Q: The target is the ribosome assembly RNA-binding protein YhbY from Pseudomonadota: MSTLLTSAQTRFLRGQAHDLKAMLQVGGKGVTDALVAEIDLALEHHELIKVKVAAEDREARDAMISDLADRTGAALVQRIGHTAVLYRQSKDKRQIVLPRN

The starting antibody Fv, numbered sequentially along each chain, is: VH: EVQLVQSGAEVKKPGESLKISCKGSGYIFTSRLIGWVRQMPGKGLEWMGIIYIRLSYTRYSPSFQGQVTISADKSITTAYLQWSSLKASDTAMYYCARLPLPFREQYWGQGTLVTVSS VL: DIVMTQTPLSSPVTLGQPASISCRSSQSLVNDSIFRYLSWLQQRPGQPPRLLIYDISKRASGVPDRFSGSGAGTDFTLKISRVEAEDVGVYYCMQASFMTITFGGGTKVEIK

Folding the sequences together gives this model.
């Protein structure tokens, strides 16, 4: 199940992500089980992460980003060039408080 | 209070199978990596592999790929390290560890001594 | 794969004197696309390892301030400002990423 965000929540998270550096780089070989595990663990520890996505073209990049979000249940907060911002609430240690609207 | 409690020492002969355990408590078991580390007598630490329990995802060090099986049972919060056919060279202390990412805390089991001799 | 090289292998030290342990990685631990985490572990005789320093320079809970870590790039150092009898043991640097983990070979600290 993907995380669902309101517009206000998405704007808030974009602000929170502004100064983040990319934590992981995604190669052009598609979305592997190893990559999903890495992203899943990063989301559980940080809730809000940036990942660089290396793909041959925009369509392949967008498909990979969508697949990563779907398989981790994360919301896609933003795309910035080759970078995707993903969010998922941690079950173990919540850190980010979202606006309620 | 996080604890990792390992199964007791084992004395085995070459060719026998073995499964040792690491029971975790005091945290959400599925939200962390559990790793296994070998220490041969008088030697340093060697990373064997990890399991990310939430996804049942395992990854092995190249030196241990195909040599052991790492698994977990979420219902009893227990991780396992398993050999199908032990060798004398498997004689070592084996530790499980919960590794933080990003880490402020690591927790190590007390170790399981495995002795394999003919 | 990253290789972690520790020096010295053995560090006999007079009580109250400093000890310094070096760890060098075969690749930079910070690069464009991967975060790698450097830690220092202590293993006292007959005990499992325990975390001393995480994230290069941060002391784990309960670790005395005589232990300090520093470094960047490929070169990292653990210092014990005044060695005490309880500091006897083997010290390991550890590199971790999400999917890979590597230990240094260890440095034995002992009282001479």
């Amino acid at each position: 199940m993907s995380t669902l965000l309101t517009s206000a929540q998405t704007r808030f998270l974009r602000g929170q992500a502004h100064d983040l550096k990319a934590m992981l780089q995604v190669g052009g070989k598609g979305v592997t089980d190893a990559l999903v595990a890495e992203i899943d663990l990063a989301l559980e520890h940080h809730e809000l992460i940036k990942v660089k996505v290396a793909a041959e073209d925009r369509e392949a990049r967008d498909a990979m980003i969508s697949d990563l979000a779907d398989r981790t249940g994360a919301a896609l907060v933003q795309r910035i060039g080759h970078t995707a911002v993903l969010y998922r609430q941690s079950k173990d240690k919540r850190q980010i408080v979202l606006p309620r609207n | 209070e996080v604890q990792l409690v390992q199964s007791g020492a084992e004395v085995k002969k070459p060719g026998e199978s073995l499964k040792i355990s690491c029971k975790g408590s005091g945290y959400i078991f599925t939200s962390r990596l559990i790793g296994w580390v070998r220490q041969m007598p008088g030697k340093g630490l060697e990373w064997m592999g990890i399991i990310y329990i939430r996804l049942s995802y395992t990854r092995y060090s190249p030196s241990f790929q195909g040599q052991v099986t790492i698994s977990a049972d979420k219902s009893i919060t227990t991780a396992y390290l398993q050999w199908s056919s032990l060798k004398a060279s498997d004689t070592a202390m084996y530790y499980c560890a919960r590794l933080p990412l990003p880490f402020r805390e690591q927790y190590w089991g007390q170790g399981t001594l495995v002795t394999v001799s003919s | 794969d990253i290789v972690m090289t520790q020096t010295p292998l053995s560090s006999p030290v007079t009580l109250g004197q400093p000890a310094s342990i070096s760890c060098r990685s075969s690749q930079s631990l910070v690069n464009d696309s991967i975060f790698r985490y450097l830690s220092w572990l202590q293993q006292r005789p007959g005990q499992p390892p325990r975390l001393l320093i995480y994230d290069i320079s941060k002391r784990a809970s309960g670790v005395p301030d005589r232990f300090s870590g520093s470094g960047a790039g490929t070169d990292f150092t653990l210092k014990i400002s005044r060695v005490e009898a309880e500091d006897v043991g083997v010290y390991y640097c550890m590199q971790a990423s999400f999917m890979t983990i590597t230990f240094g070979g260890g440095t034995k600290v002992e009282i001479k």

A: All structures here are computed rather than measured, as is every verdict on whether binding rises, falls or holds.

Q: The first trial pairs VH R54T with VH L101S. What do the original residues touch, and what happens?

A: VH R54 forms a salt bridge with target D40, though it lies near the target's positive R88 and K91. VH L101 only grazes target L41 and H45. The pair is predicted to impair binding severely, and no reliable pose emerges. Losing the salt bridge is a plausible cause, but the two effects cannot be separated.

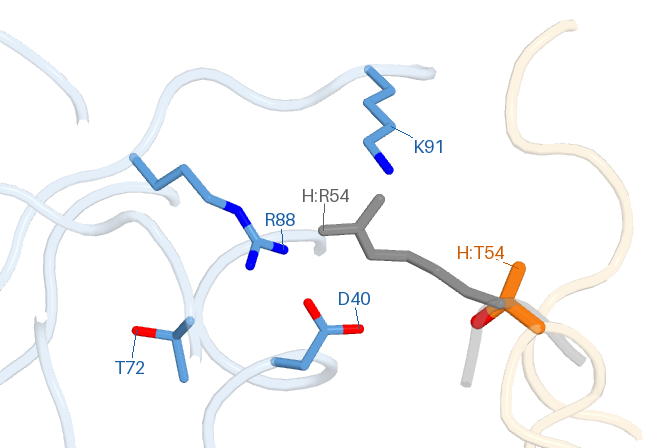
VH R54T, with the old side chain in gray, the new one in orange, and target D40, T72, R88 and K91 in blue. Here and below, any dashes link polar atoms that lie close in one sampled model; the text goes by what most predictions agree on, which may be fewer bonds.

Q: VH Y57, in CDR-H2, rests against target A34 and A37. What does Y57R do?

A: Predicted binding is much weaker, so the starting design remains the template. The variant has no dependable pose to inspect, but a flexible, charged side chain probably covers two small nonpolar residues less well than a flat ring does.

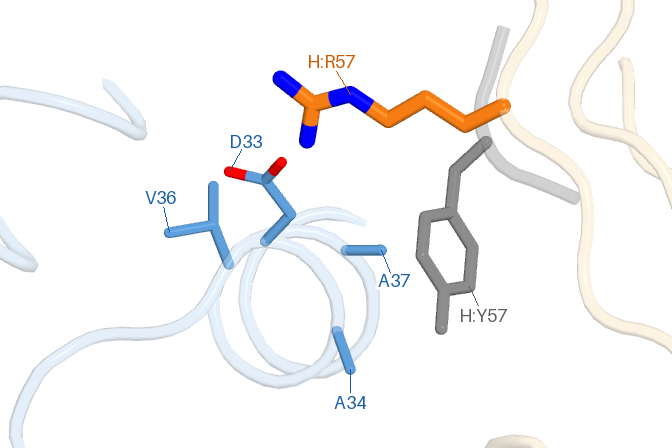
VH Y57R laid onto the template's pose, near target D33, A34, V36 and A37.

Q: In CDR-L3, VL M99 touches target E38. How does M99F fare?

A: It is predicted to boost binding greatly, and the variant becomes the template. The phenylalanine keeps the contact with target E38 and also reaches A37 and L41. Its broad, rigid ring likely covers this nonpolar part of the helix more fully than methionine can.

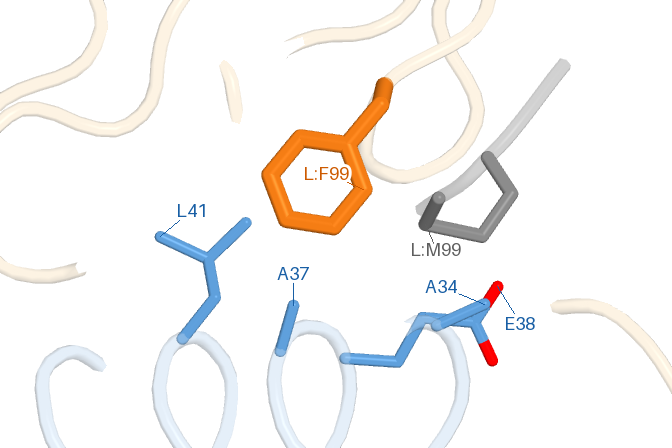
VL M99F beside target A34, A37, E38 and L41.

Q: VH R32, in CDR-H1, has a salt bridge to target D92. What follows from R32Y?

A: Predicted affinity is higher, and the substitution is carried forward. The tyrosine lies against target H45 and D92 and hydrogen-bonds to D92. Nearby, VH S31 gains hydrogen bonds to target E44 and, through its own backbone, to H45, while VH L101 replaces VH P102 against H45. A ring that both packs and donates a hydrogen bond seems to suit this spot better than a charge pair.

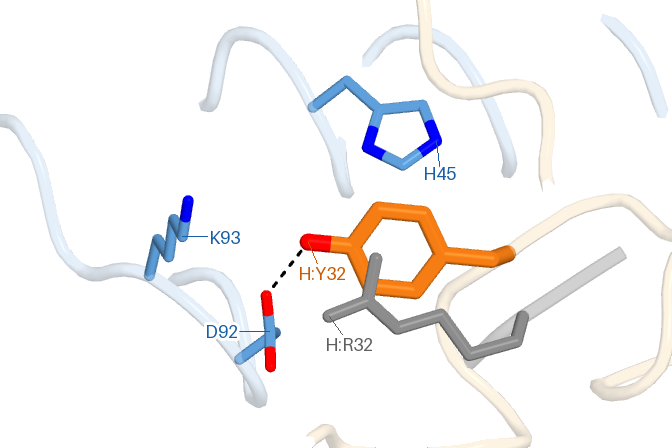
VH R32Y with target H45, D92 and K93.

Q: The next trial combines VH Y32T and VH Y52R. VH Y32 has those contacts with target H45 and D92, while VH Y52 hydrogen-bonds to target D40 and sits against D40 and L41. What is the result?

A: The predicted effect is strongly negative, and the template is unchanged. The variant cannot be placed on the target with confidence. Removing two interface rings probably costs both packing and hydrogen bonds, though neither substitution can be blamed individually.

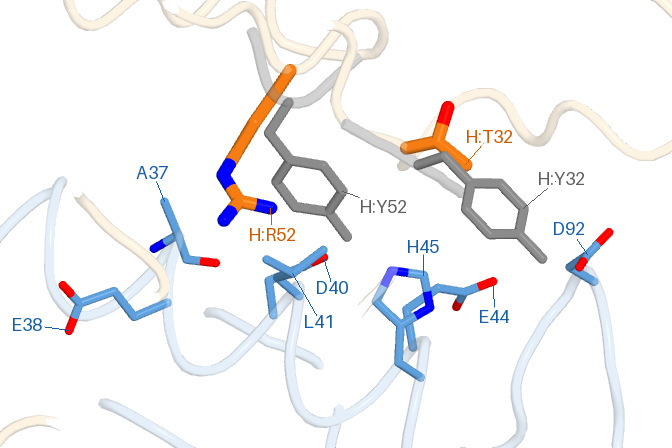
VH Y52R and VH Y32T laid onto the template's pose, with target A37, E38, D40, L41, E44, H45 and D92.

Q: VH L55, in CDR-H2, leans on target A37 and D40. What about L55N?

A: It is predicted to diminish binding, so leucine stays. Asparagine only brushes those two residues, although VH I28 picks up a contact with target K91. The likely cost is the packing that a smaller polar side chain fails to supply.

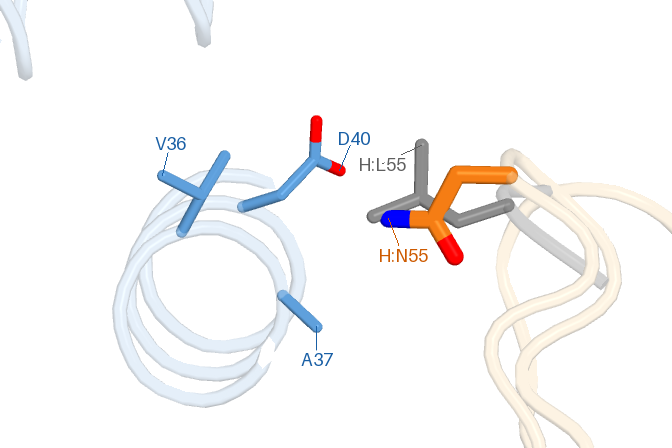
VH L55N near target V36, A37 and D40.

Q: VH Y57H puts a different ring where tyrosine meets target A34 and A37. Does that matter?

A: Predicted affinity is lower, and the substitution is dropped. Histidine touches the same two alanines, so the contacts alone do not explain the difference. Its smaller, more polar ring may cover them less effectively.

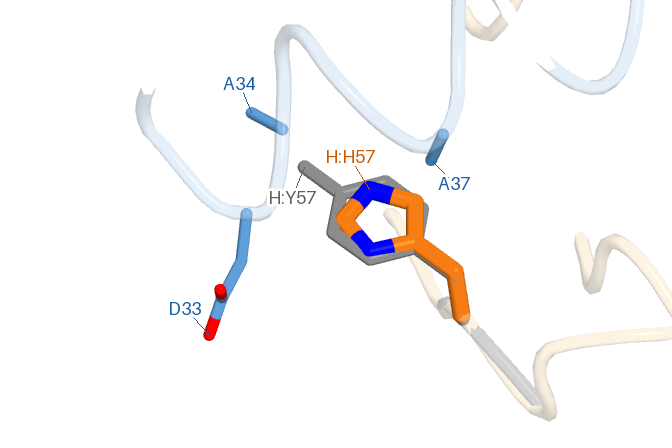
VH Y57H beside target D33, A34 and A37.

Q: Back at VH L55, which contacts target A37 and D40, what does L55R give?

A: Predicted binding is about the same, and the template keeps leucine. Arginine lies along target V36, A37 and D40, forms a salt bridge with D40 and hydrogen-bonds to the backbone of target R71. Its long stem apparently replaces leucine's packing, while the new polar bonds may only repay the cost of shedding water and fixing a flexible chain in place.

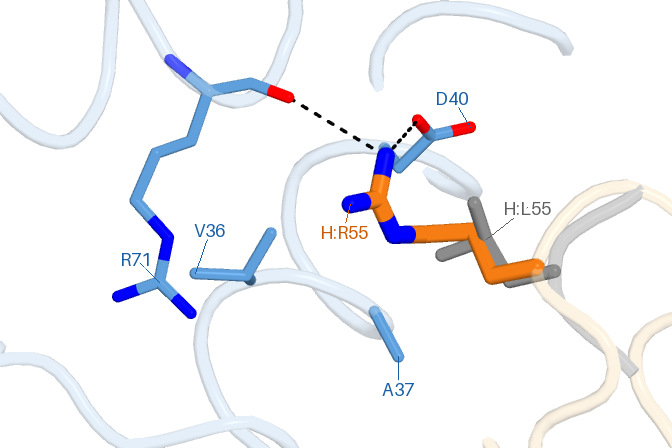
VH L55R with target V36, A37, D40 and R71.

Q: VH Y52 contacts target D40 and L41, with a hydrogen bond to D40. How does Y52H compare?

A: It is predicted to impair binding sharply and is not kept. Histidine still hydrogen-bonds to target D40 and adds a bond to the A37 backbone, and VH R54 gains a salt bridge with target E44. However, neither VH H52 nor VL F99 now rests on target L41. This suggests that extra polar bonds cannot make up for poorer coverage of that leucine.

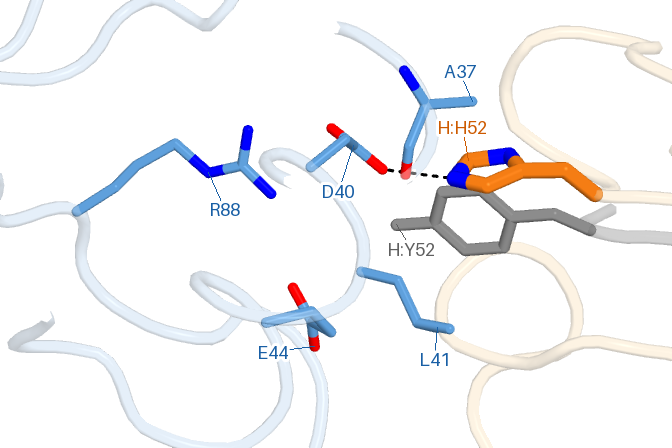
VH Y52H among target A37, D40, L41, E44 and R88.

Q: Another trial joins VH F103Y in CDR-H3 with VL L29I in CDR-L1. Neither original residue touches the target consistently. What comes of it?

A: The predicted effect is positive, and both enter the template. VH Y103 hydrogen-bonds to target H45, while VL I29 still makes no lasting contact. Elsewhere, VH I28 gains contact with target K91, VH Y57 with target D33, and VL F35 with target L41. VH L101 leaves target L41, and VH E105 loses a salt bridge to target K93. The added hydroxyl is an appealing explanation, but VL I29 could help by reshaping its loop, so the credit belongs to the pair.

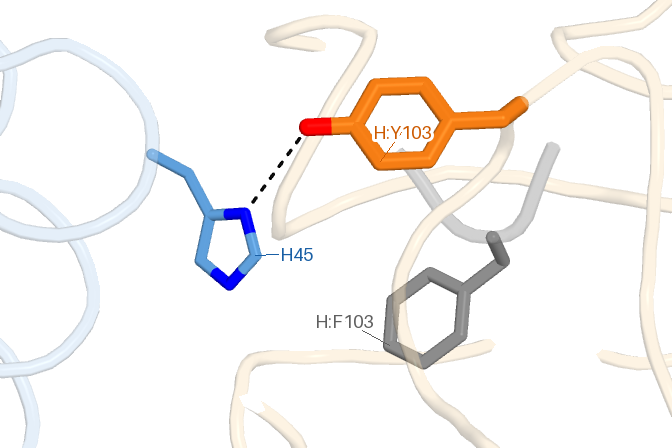
VH F103Y near target H45, with the previous binder laid onto the new pose.

Q: VH Y57 now spans target D33, A34 and A37. What happens with Y57V?

A: Predicted affinity is far lower, so tyrosine remains. Valine reaches only target A37, while VL F35 loses contact with target H46 and VL F99 with target L41. A short, branched side chain seems unable to span this patch, so being hydrophobic is probably not enough.

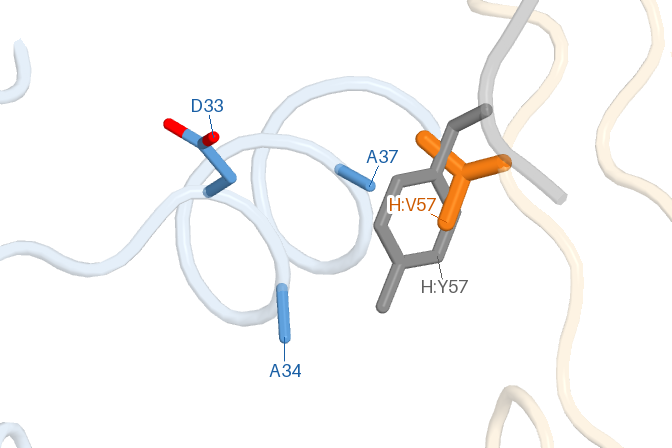
VH Y57V with target D33, A34 and A37.

Q: What about VH L55K together with VL I34P? The leucine sits on target A37 and D40, and the isoleucine, in CDR-L1, on target H46.

A: Together they are predicted to diminish binding greatly, and neither is kept. VH K55 retains only target D40, VL P34 meets target M23 instead of H46, and VL F35 comes off target L41. Proline may distort CDR-L1, and lysine packs less widely than leucine or arginine at VH 55, but the share of each is unknown.

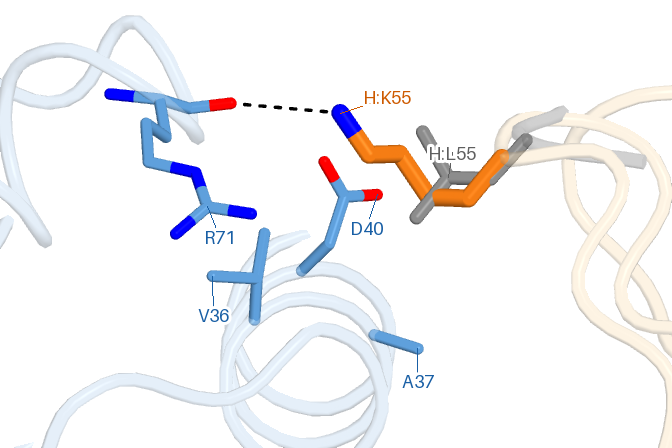
VH L55K near target V36, A37, D40 and R71.

Q: VH L33, in CDR-H1, contacts target L41. What is the effect of L33P?

A: Predicted binding is far weaker, and the template stands. Proline still touches target L41, and VH P102 gains target H45. Yet VH I28 loses target K91, VH S31 loses target D92, and VH Y57 loses target D33. Proline restricts the backbone and lacks an amide hydrogen, so it may shift the loop and its neighbors.

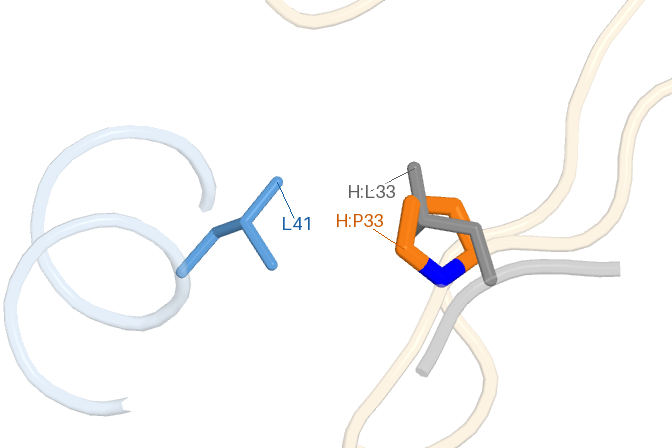
VH L33P beside target L41.

Q: VH Y32 lies against target H45 and D92 and hydrogen-bonds to D92. How does Y32L turn out?

A: The predicted effect is negative and large, so tyrosine is retained. Leucine makes no stable contact with the target. VH Y52 gains hydrogen bonds to the backbone of target D40 and L41, and VH L101 regains L41, but VH I28 and VH Y57 lose target K91 and D33, respectively. Tyrosine and arginine can both reach target D92 with a polar tip, which is probably what leucine lacks.

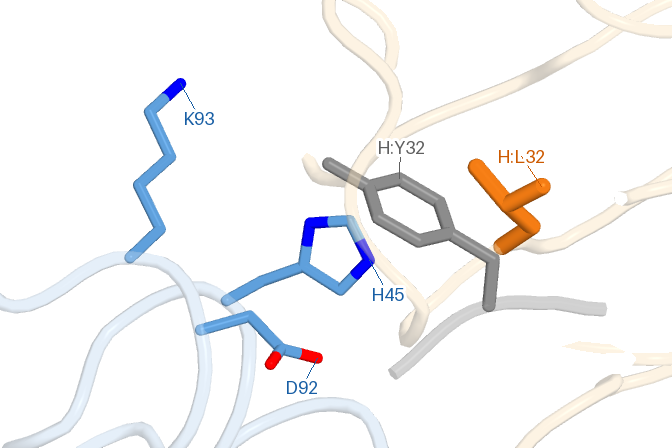
VH Y32L with target H45, D92 and K93.

Q: VH I28, in CDR-H1, rests on the target loop at K91 and D92. What does I28K do?

A: It is predicted to impair binding and is set aside. Lysine touches the same residues, so the contacts offer no clear reason. It forms no salt bridge with target D92, and its charge may be unwelcome beside K91.

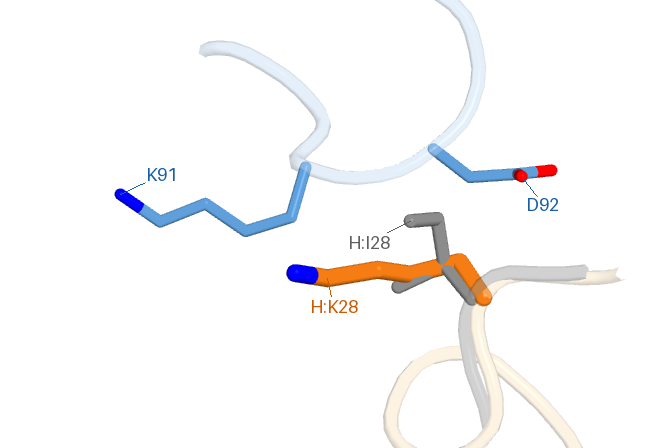
VH I28K next to target K91 and D92.

Q: Which design ranks best overall?

A: It carries VH R32Y, VH F103Y, VL L29I and VL M99F. Its predicted binding is much stronger than the starting design's, and its interface is modelled with confidence. Its sequence is: VH: EVQLVQSGAEVKKPGESLKISCKGSGYIFTSYLIGWVRQMPGKGLEWMGIIYIRLSYTRYSPSFQGQVTISADKSITTAYLQWSSLKASDTAMYYCARLPLPYREQYWGQGTLVTVSS VL: DIVMTQTPLSSPVTLGQPASISCRSSQSIVNDSIFRYLSWLQQRPGQPPRLLIYDISKRASGVPDRFSGSGAGTDFTLKISRVEAEDVGVYYCMQASFFTITFGGGTKVEIK

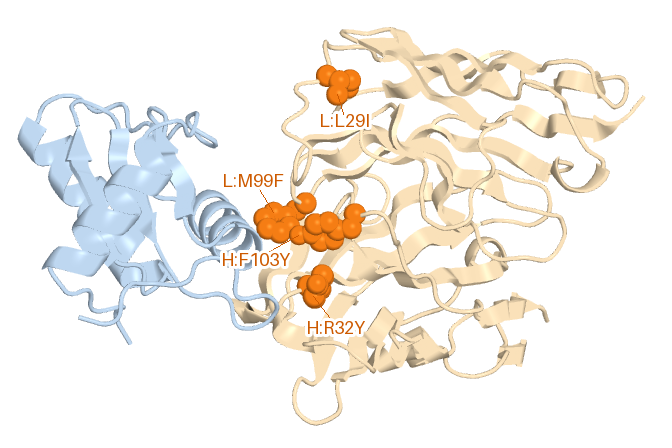
The final complex, with the target in pale blue, the binder in pale orange and the side chains that differ from the start as orange spheres.

Q: What does this target want from a binder?

A: The predictions favor broad aromatic and nonpolar coverage of the target helix around A34, A37 and L41. That means tyrosines at VH 52 and VH 57 and phenylalanine at VL 99, alongside VH L33, VL F35 and VL F98. VH 55 accepts leucine or arginine, both of which lie against target A37 and D40.

Around that core, they favor well-placed hydrogen-bond donors. VH Y32 reaches target D92, VH S31 and VH Y103 engage target H45, and VH Y52 and VH R54 hold target D40, although VH 54 and VH 103 are varied only in paired substitutions. At VH 28, isoleucine is preferred to lysine.

The predictions argue against shrinking the interface tyrosines, putting proline at VH 33, or giving up packing for extra polar bonds. Although the site is rich in acidic residues, no trial that adds arginine or lysine is predicted to improve binding.